# Side-chain edits at the interface of a nanobody and a DUF6894 protein

The target was a DUF6894 domain-containing protein from Sphingomonas, or possibly a single domain of it. Its binding site spanned several strands, nearby loops and a helix bearing both valines and arginines. None of the binders described here was made or assayed, and all structures and binding effects were computed.

Target sequence: MPAYRFRLCTPDHVSHLSEQRELPDLRQAMIAAHGVARRVLRRHRLSTPLHGTLDIEDEAQQPVARILLTDLARQIS

Starting nanobody (VHH) sequence: QLQLVESGGGLVQAGGSMRLSCAASRNIDFLLLGWHRQAPGKQRELVAKILLVYATYADSVKGRFTISRDNTKNTVYLQMNSLKVEDTAVYYCAASDLLSDRDYWGQGTQVTVSS

Structure prediction before any mutation:
Amino acid sequence: MPAYRFRLCTPDHVSHLSEQRELPDLRQAMIAAHGVARRVLRRHRLSTPLHGTLDIEDEAQQPVARILLTDLARQIS
Amino acid sequence: QLQLVESGGGLVQAGGSMRLSCAASRNIDFLLLGWHRQAPGKQRELVAKILLVYATYADSVKGRFTISRDNTKNTVYLQMNSLKVEDTAVYYCAASDLLSDRDYWGQGTQVTVSS
């Protein structure tokens, strides 16, 4: 089963990397990533906007997708 | 599966300073970390939280308290300056695992500010 990691990043290259997760494909990884991103936004109610991304990396450490947190925040606000 | 252990609490005079530490039993890189407190007869309230480099504080502690983290030591800190009697409470370390959506709490450490 393919493995993915999520990376929560700021524009100035500060990042936090998740544990590896086994997921069937990129579609399921994107669904899981959106769940993580929504949780970040819900729990991190800042007085200033969170300018960052949630990146998806495959098991070869290749970035395969990116969620812009400011764009997602506008969709769910 | 994640244990959080607070330390550093105790008795301090008003105007004094104190630093709380919270040791985590595993890597904290992908956690939303925070400090909450509960005074006698009151509901537990958020004091400070940190995600990446972004810290948020309750209005009552802004400018006096600083949250920080050291990921290499799996530890989060709360530096408390200019302490007031109103800051007397049990302080709890908290973590939200962003991957699993699970919350974890420490058992708390007592901070008592005497006048």

Residues were numbered sequentially along each chain, without an antibody numbering scheme. Each candidate was made from, and compared with, the best design up to that point, called the baseline.

## D29G

With D29G, predicted binding came out about equal to that of the starting design, which remained the baseline. Asp29 in CDR1 had hydrogen-bonded through its backbone to target His16, whereas glycine only grazed target Leu17, Ser18 and Glu19. The aspartate side chain apparently contributed little here.

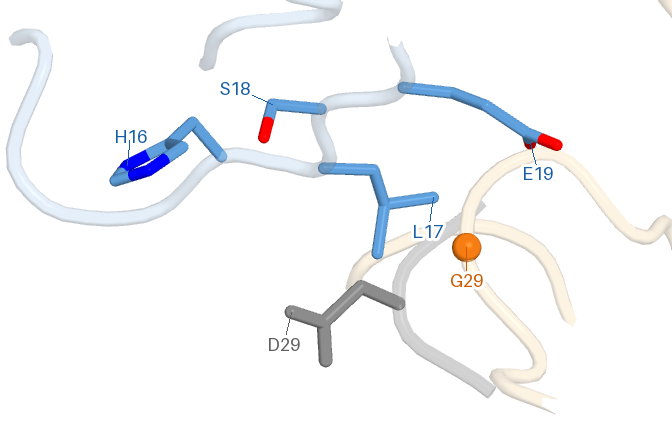
D29G, with the old side chain in gray, the new residue in orange and target His16 to Glu19 in blue. Only one of the repeated predictions is pictured each time, with dashes for its possible hydrogen bonds; the text counts only contacts that most of the models share.

## F30Y and K49I

As for F30Y with K49I, the binder was predicted to bind far worse. Phe30 in CDR1 had nestled among target Phe6, His16, Leu17, Ser18 and Val36, while Lys49 in CDR2 hydrogen-bonded to the backbone of target Arg43. The candidate could not be placed reliably on the target. A hydroxyl among nonpolar residues or the loss of the lysine's bond might have been responsible, but the effects could not be separated.

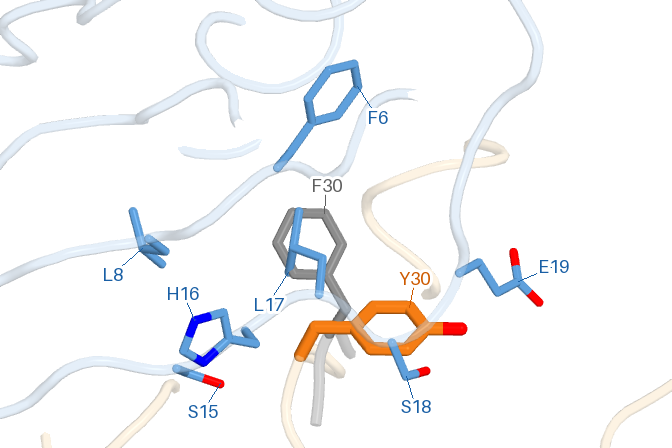
F30Y beside target Phe6, Leu8 and Ser15 to Glu19.

## L99F

Versus the baseline, the L99F candidate was predicted to be the stronger binder, and the edit was carried forward. Like the leucine, Phe99 in CDR3 lay against target Phe6 and Arg21 and bonded through its backbone to target Arg39, but it exchanged contact with target Ser18 for Val36. The larger ring plausibly filled this hydrophobic patch better. Binder Asp29 also shifted its hydrogen bonding from target His16 to the Ser18 backbone.

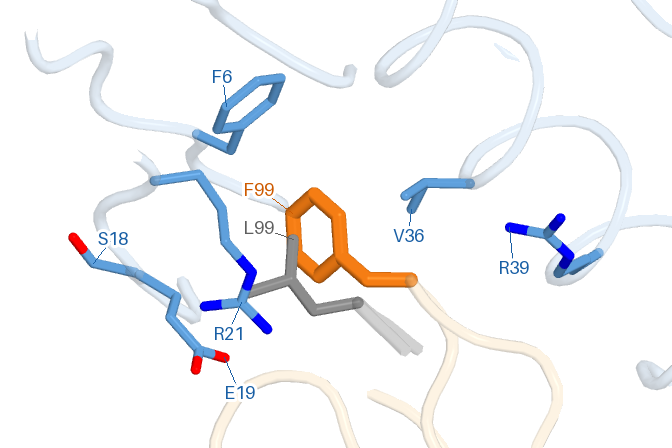
L99F with target Phe6, Ser18, Arg21, Val36 and Arg39.

## F30I

The computed effect of F30I was to weaken binding greatly. In the baseline, binder Phe30 contacted target Phe6 to Leu8, Leu17 to Glu19, Val36 and Leu54. No trustworthy arrangement emerged with isoleucine, suggesting that hydrophobicity alone could not replace a broad, flat ring.

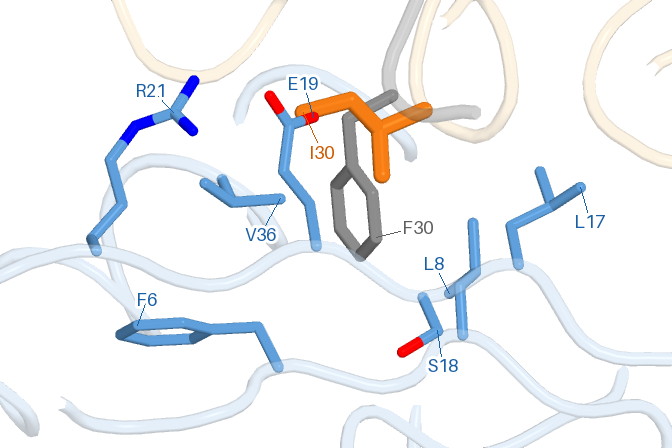
F30I laid onto the earlier design's pose, among target Phe6, Leu8, Leu17 and Val36.

## S96F

With S96F, modelled binding was about level with the baseline, so serine stayed. Ser96 in CDR3 had hydrogen-bonded to target Arg43; the ring instead rested against target Arg39 and Arg43, and binder Asp101 lost its salt bridge to the latter. Added packing may have offset the lost polar contacts.

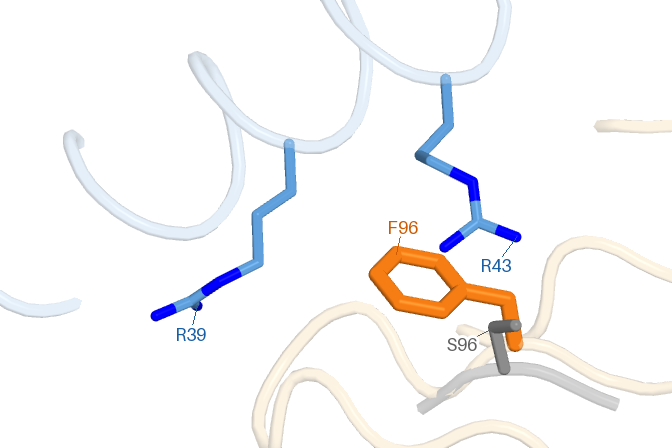
S96F next to target Arg39 and Arg43.

## L32F

As for L32F, the binder was expected to bind about as well as before, and the edit was not kept. Either side chain at this CDR1 position leaned on target Arg43, so the extra bulk found no new partner. Binder Leu52 lost contact with target Leu8.

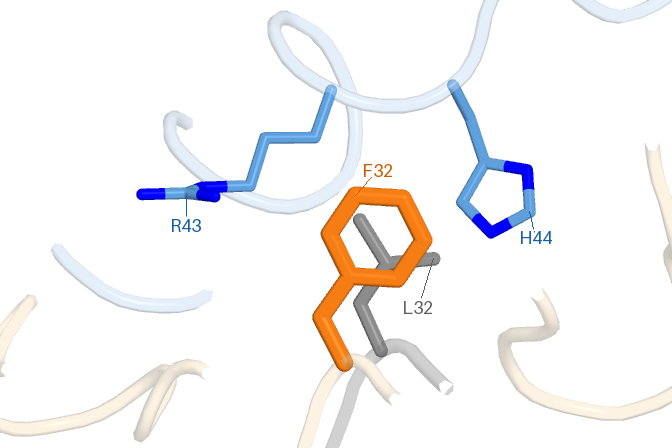
L32F near target Arg43 and His44.

## D29N

Against the baseline, D29N gave the stronger predicted binder and was adopted. Binder Asn29 kept the hydrogen bond to the backbone of target Ser18, though not the aspartate's packing against Leu17 and Ser18. Elsewhere, binder Asp101 gained a salt bridge to target Arg39, and binder Tyr54 left target His44. These mixed changes did not clearly explain the gain.

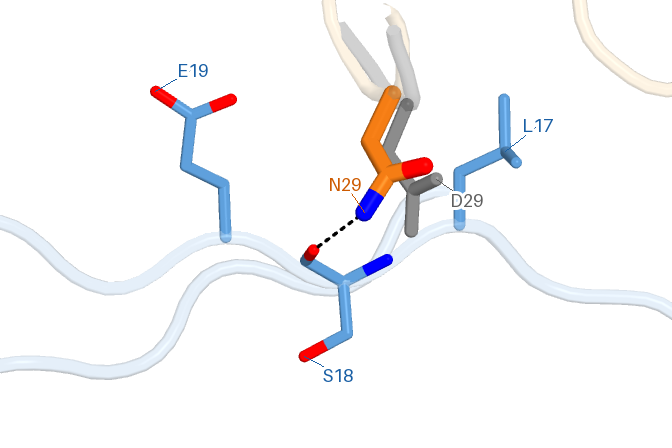
D29N alongside target Leu17, Ser18 and Glu19.

## L98I

What L98I did to predicted binding was weaken it sharply. Leu98 in CDR3 had fitted against Arg39 and Val40 of the target helix. Isoleucine met target Val36 instead and made a backbone hydrogen bond to Arg39, which lost its salt bridge with binder Asp101. Since the two residues are isomers, shape was the likely cause, with branching near the backbone fitting poorly.

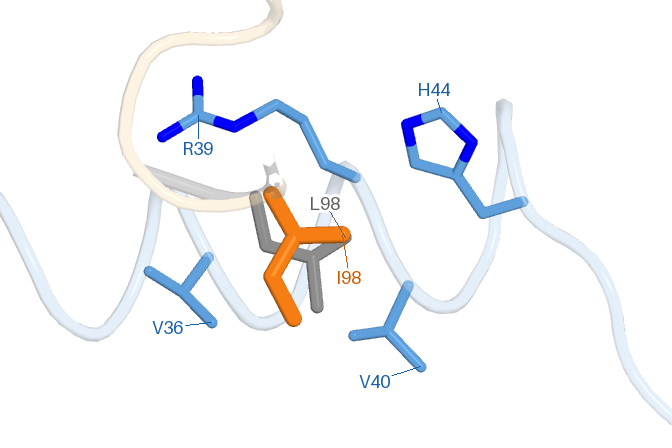
L98I with target Val36, Arg39, Val40 and His44.

## S96P and S100L

With S96P and S100L, computed binding came out weaker than for the baseline. Binder Pro96 touched target Arg43 but could not make the serine's hydrogen bond. Ser100, also in CDR3, had brushed target Arg39, whereas leucine found no lasting partner. Proline may have constrained the loop, although neither edit was examined alone.

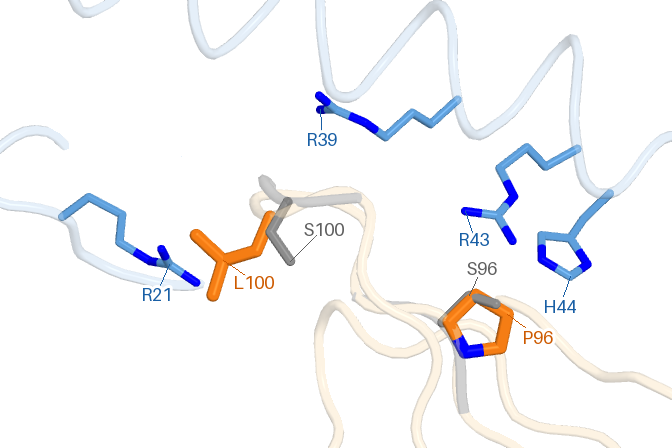
S96P and S100L with target Arg21, Arg39, Arg43 and His44.

## S100D

As for S100D, the binder ended up with much the same predicted affinity, and the baseline stood. Like serine, binder Asp100 only skimmed target Arg39, which lost its salt bridge to binder Asp101. Placing an acid near an arginine was not enough to pair them.

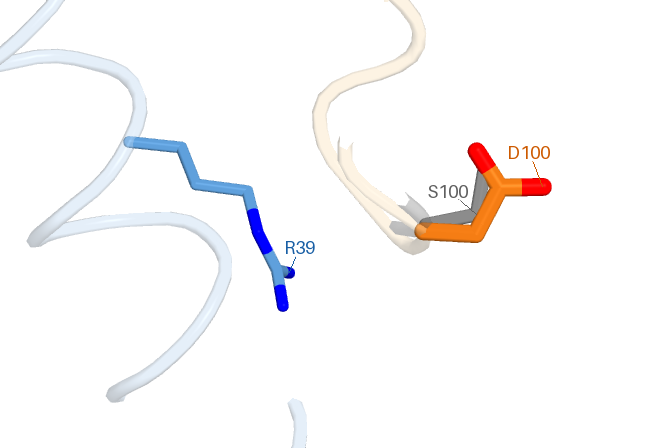
S100D near target Arg39.

## D97W

Versus the baseline, the D97W candidate was modelled as a comparable binder and was not retained. Asp97 in CDR3 had made only glancing contact with target Arg21 and Arg39, whereas tryptophan lay against target Glu19. Binder Arg26 gained a salt bridge to that glutamate and binder Phe99 reached target Ala32, yet the added contacts brought no evident advantage.

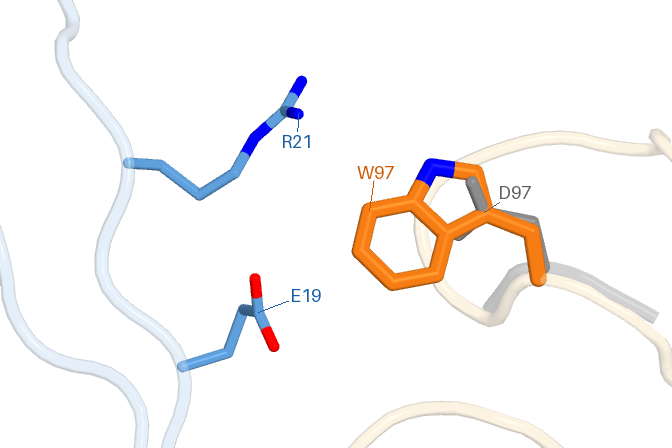
D97W beside target Glu19 and Arg21.

## D101W

The predicted effect of D101W was to weaken binding. Asp101 in CDR3 had formed a salt bridge with target Arg39, against which tryptophan could only rest. Charge pairing appeared to be worth more than bulk here.

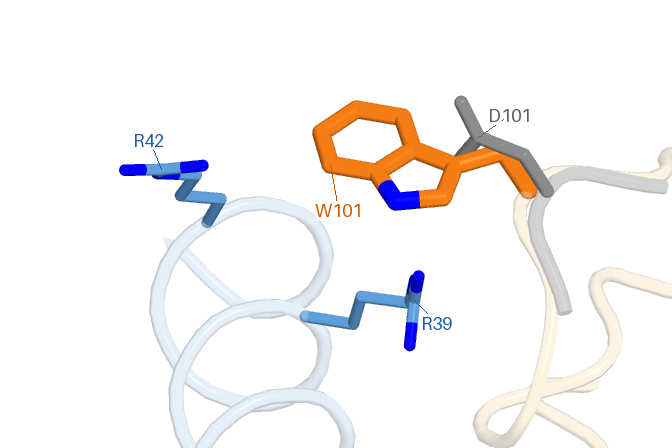
D101W with target Arg39 and Arg42.

## V53T and L98Q

With V53T and L98Q, modelled binding came out far weaker than for the baseline. Position 53 in CDR2 stayed at the fringe of target Thr10 and Ser15. Binder Gln98 kept the leucine's contact with target Val40 and added hydrogen bonds to Arg39 and the Val40 backbone, but binder Ser96 and Asp103 lost their bonds to target Arg43. Given the L98I result, losing leucine was the likelier cause, though it was not isolated.

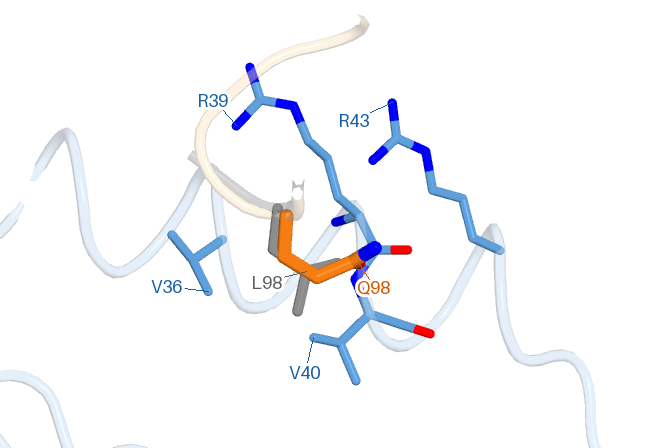
L98Q with target Val36, Arg39, Val40 and Arg43.

## D103L

As for D103L, the binder was predicted to bind about as well as before, and aspartate was kept. Asp103 in CDR3 had formed a salt bridge with target Arg43, whereas leucine made no persistent contact. A new backbone hydrogen bond from binder Ser100 to that arginine may have compensated.

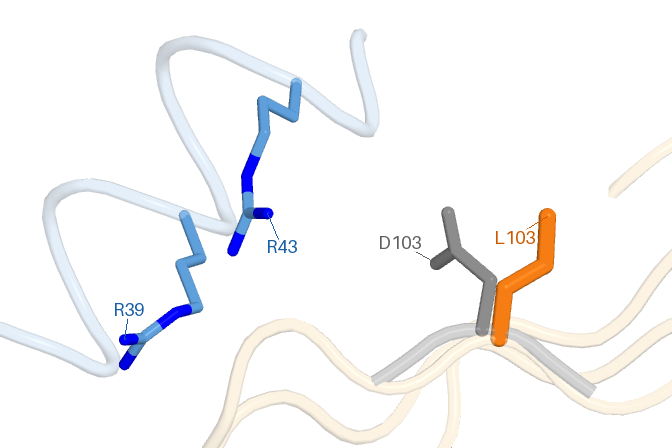
D103L near target Arg39 and Arg43.

## R102Q

Compared with the baseline, R102Q gave an equally good binder by prediction and was set aside. Neither residue at this CDR3 position engaged the target consistently, which probably explained the indifference.

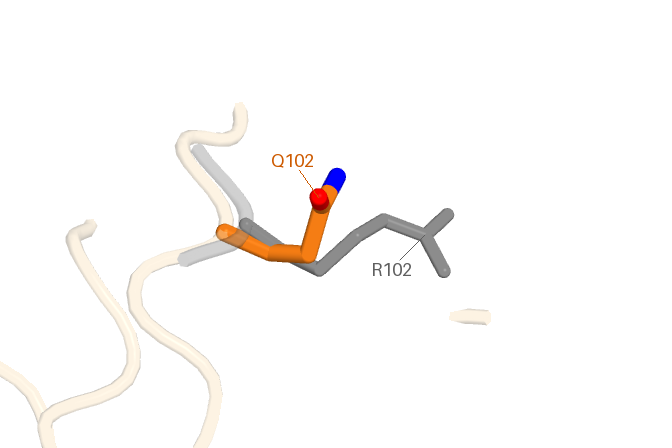
R102Q, with no target residue close enough to be drawn.

## L32D and S96N

What L32D and S96N did to predicted binding was strengthen it, and both entered the baseline. Binder Asp32 preserved the leucine's contact with target Arg43 and added a salt bridge, while binder Asn96 lay against that arginine without the serine's hydrogen bond. Among other shifts, binder Asp97 paired with target Arg21, and binder Leu51 traded target Leu8 for Arg43. Better charge complementarity was a plausible reason, but neither edit could be credited alone.

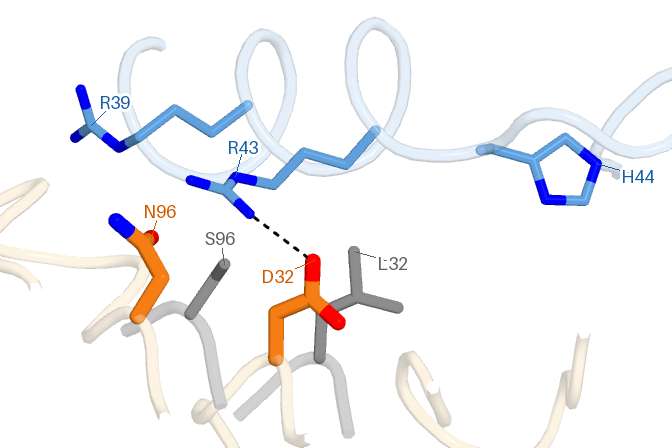
L32D and S96N with target Arg39, Arg43 and His44.

## N29D

With N29D, computed binding came out about equal to the baseline, so asparagine remained. Both binder residues touched target Leu17 and hydrogen-bonded to the Ser18 backbone, and aspartate added packing against Ser18. The earlier advantage of asparagine therefore seemed to depend on the surrounding sequence.

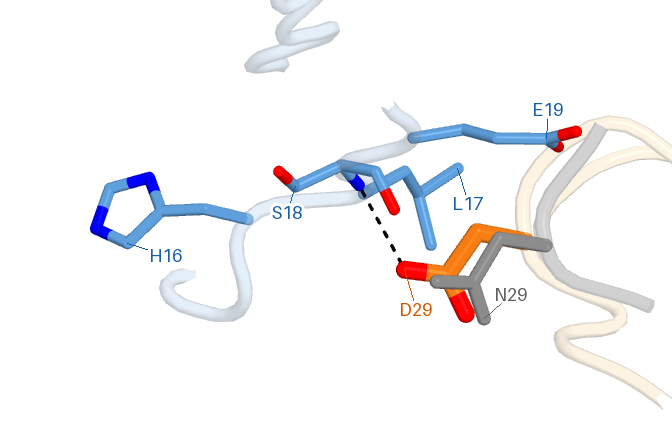
N29D alongside target His16 to Glu19.

## F30H

As for F30H, the binder was expected to bind far worse. Of the target residues surrounding binder Phe30, histidine retained only Glu19, and binder Asn29 lost its hold on target Leu17 and Ser18. The smaller, more polar ring presumably suited the hydrophobic pocket poorly.

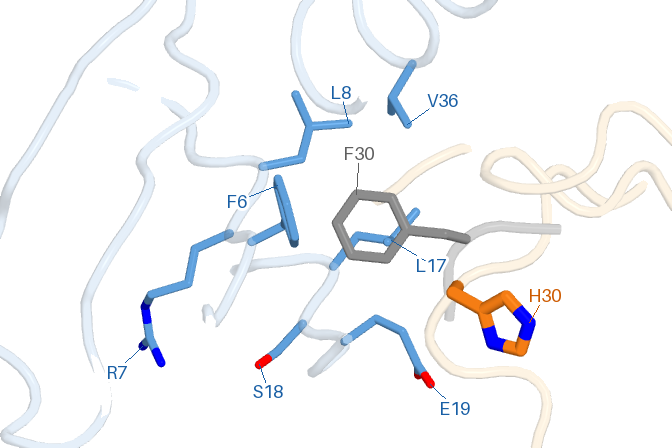
F30H with target Phe6, Leu8, Leu17, Glu19 and Val36.

## L52I

Versus the baseline, the L52I candidate was predicted to be about as good a binder and was not adopted. Ile52 in CDR2 kept the leucine's contact with target Leu8 and also reached target Leu17. This position apparently tolerated altered branching, unlike binder position 98.

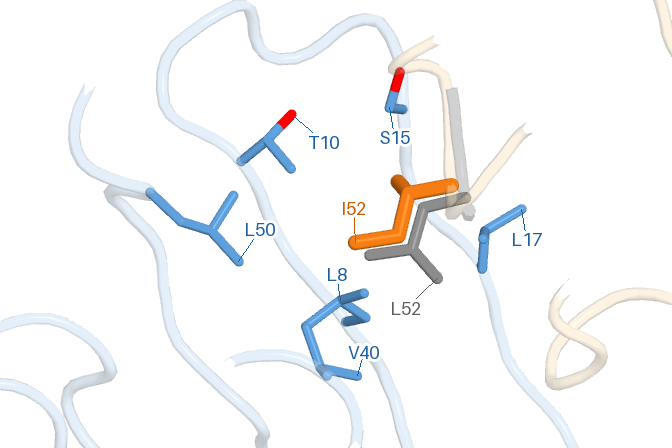
L52I among target Leu8, Thr10, Ser15, Leu17, Val40 and Leu50.

## The final design and the target's preferences

The best design carried D29N, L32D, S96N and L99F. It was predicted to bind far better than the starting nanobody, and its interface was modelled with moderate confidence.

Final sequence: QLQLVESGGGLVQAGGSMRLSCAASRNINFLDLGWHRQAPGKQRELVAKILLVYATYADSVKGRFTISRDNTKNTVYLQMNSLKVEDTAVYYCAANDLFSDRDYWGQGTQVTVSS

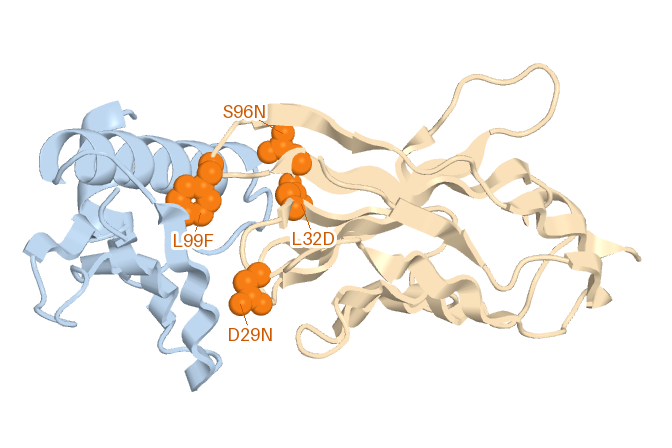
The final complex, with the target in pale blue, the binder in pale orange and side chains differing from the start as orange spheres.

The predictions favored a closely fitted hydrophobic core at binder positions 30, 98 and 99. Phenylalanine suited position 30, in the pocket lined by target Phe6, Leu8, Leu17 and Val36, and position 99, between target Phe6, Arg21 and Val36. Leucine suited position 98, against the target helix. Around this core they favored acids that actually reached target arginines: binder Asp101 and, in combination with Asn96, Asp32. At binder position 29, asparagine bonded to the target Ser18 backbone and matched or bettered aspartate.

The changes to avoid were replacements of binder Phe30 or Leu98, even conservative ones, since every candidate carrying one was predicted to bind far worse. Tryptophan at 101 and the pairing of Pro96 with Leu100 were also disfavored. Aromatic bulk at binder positions 32, 96 or 97 offered no predicted gain, while positions 52, 100, 102 and 103 tolerated the single edits examined.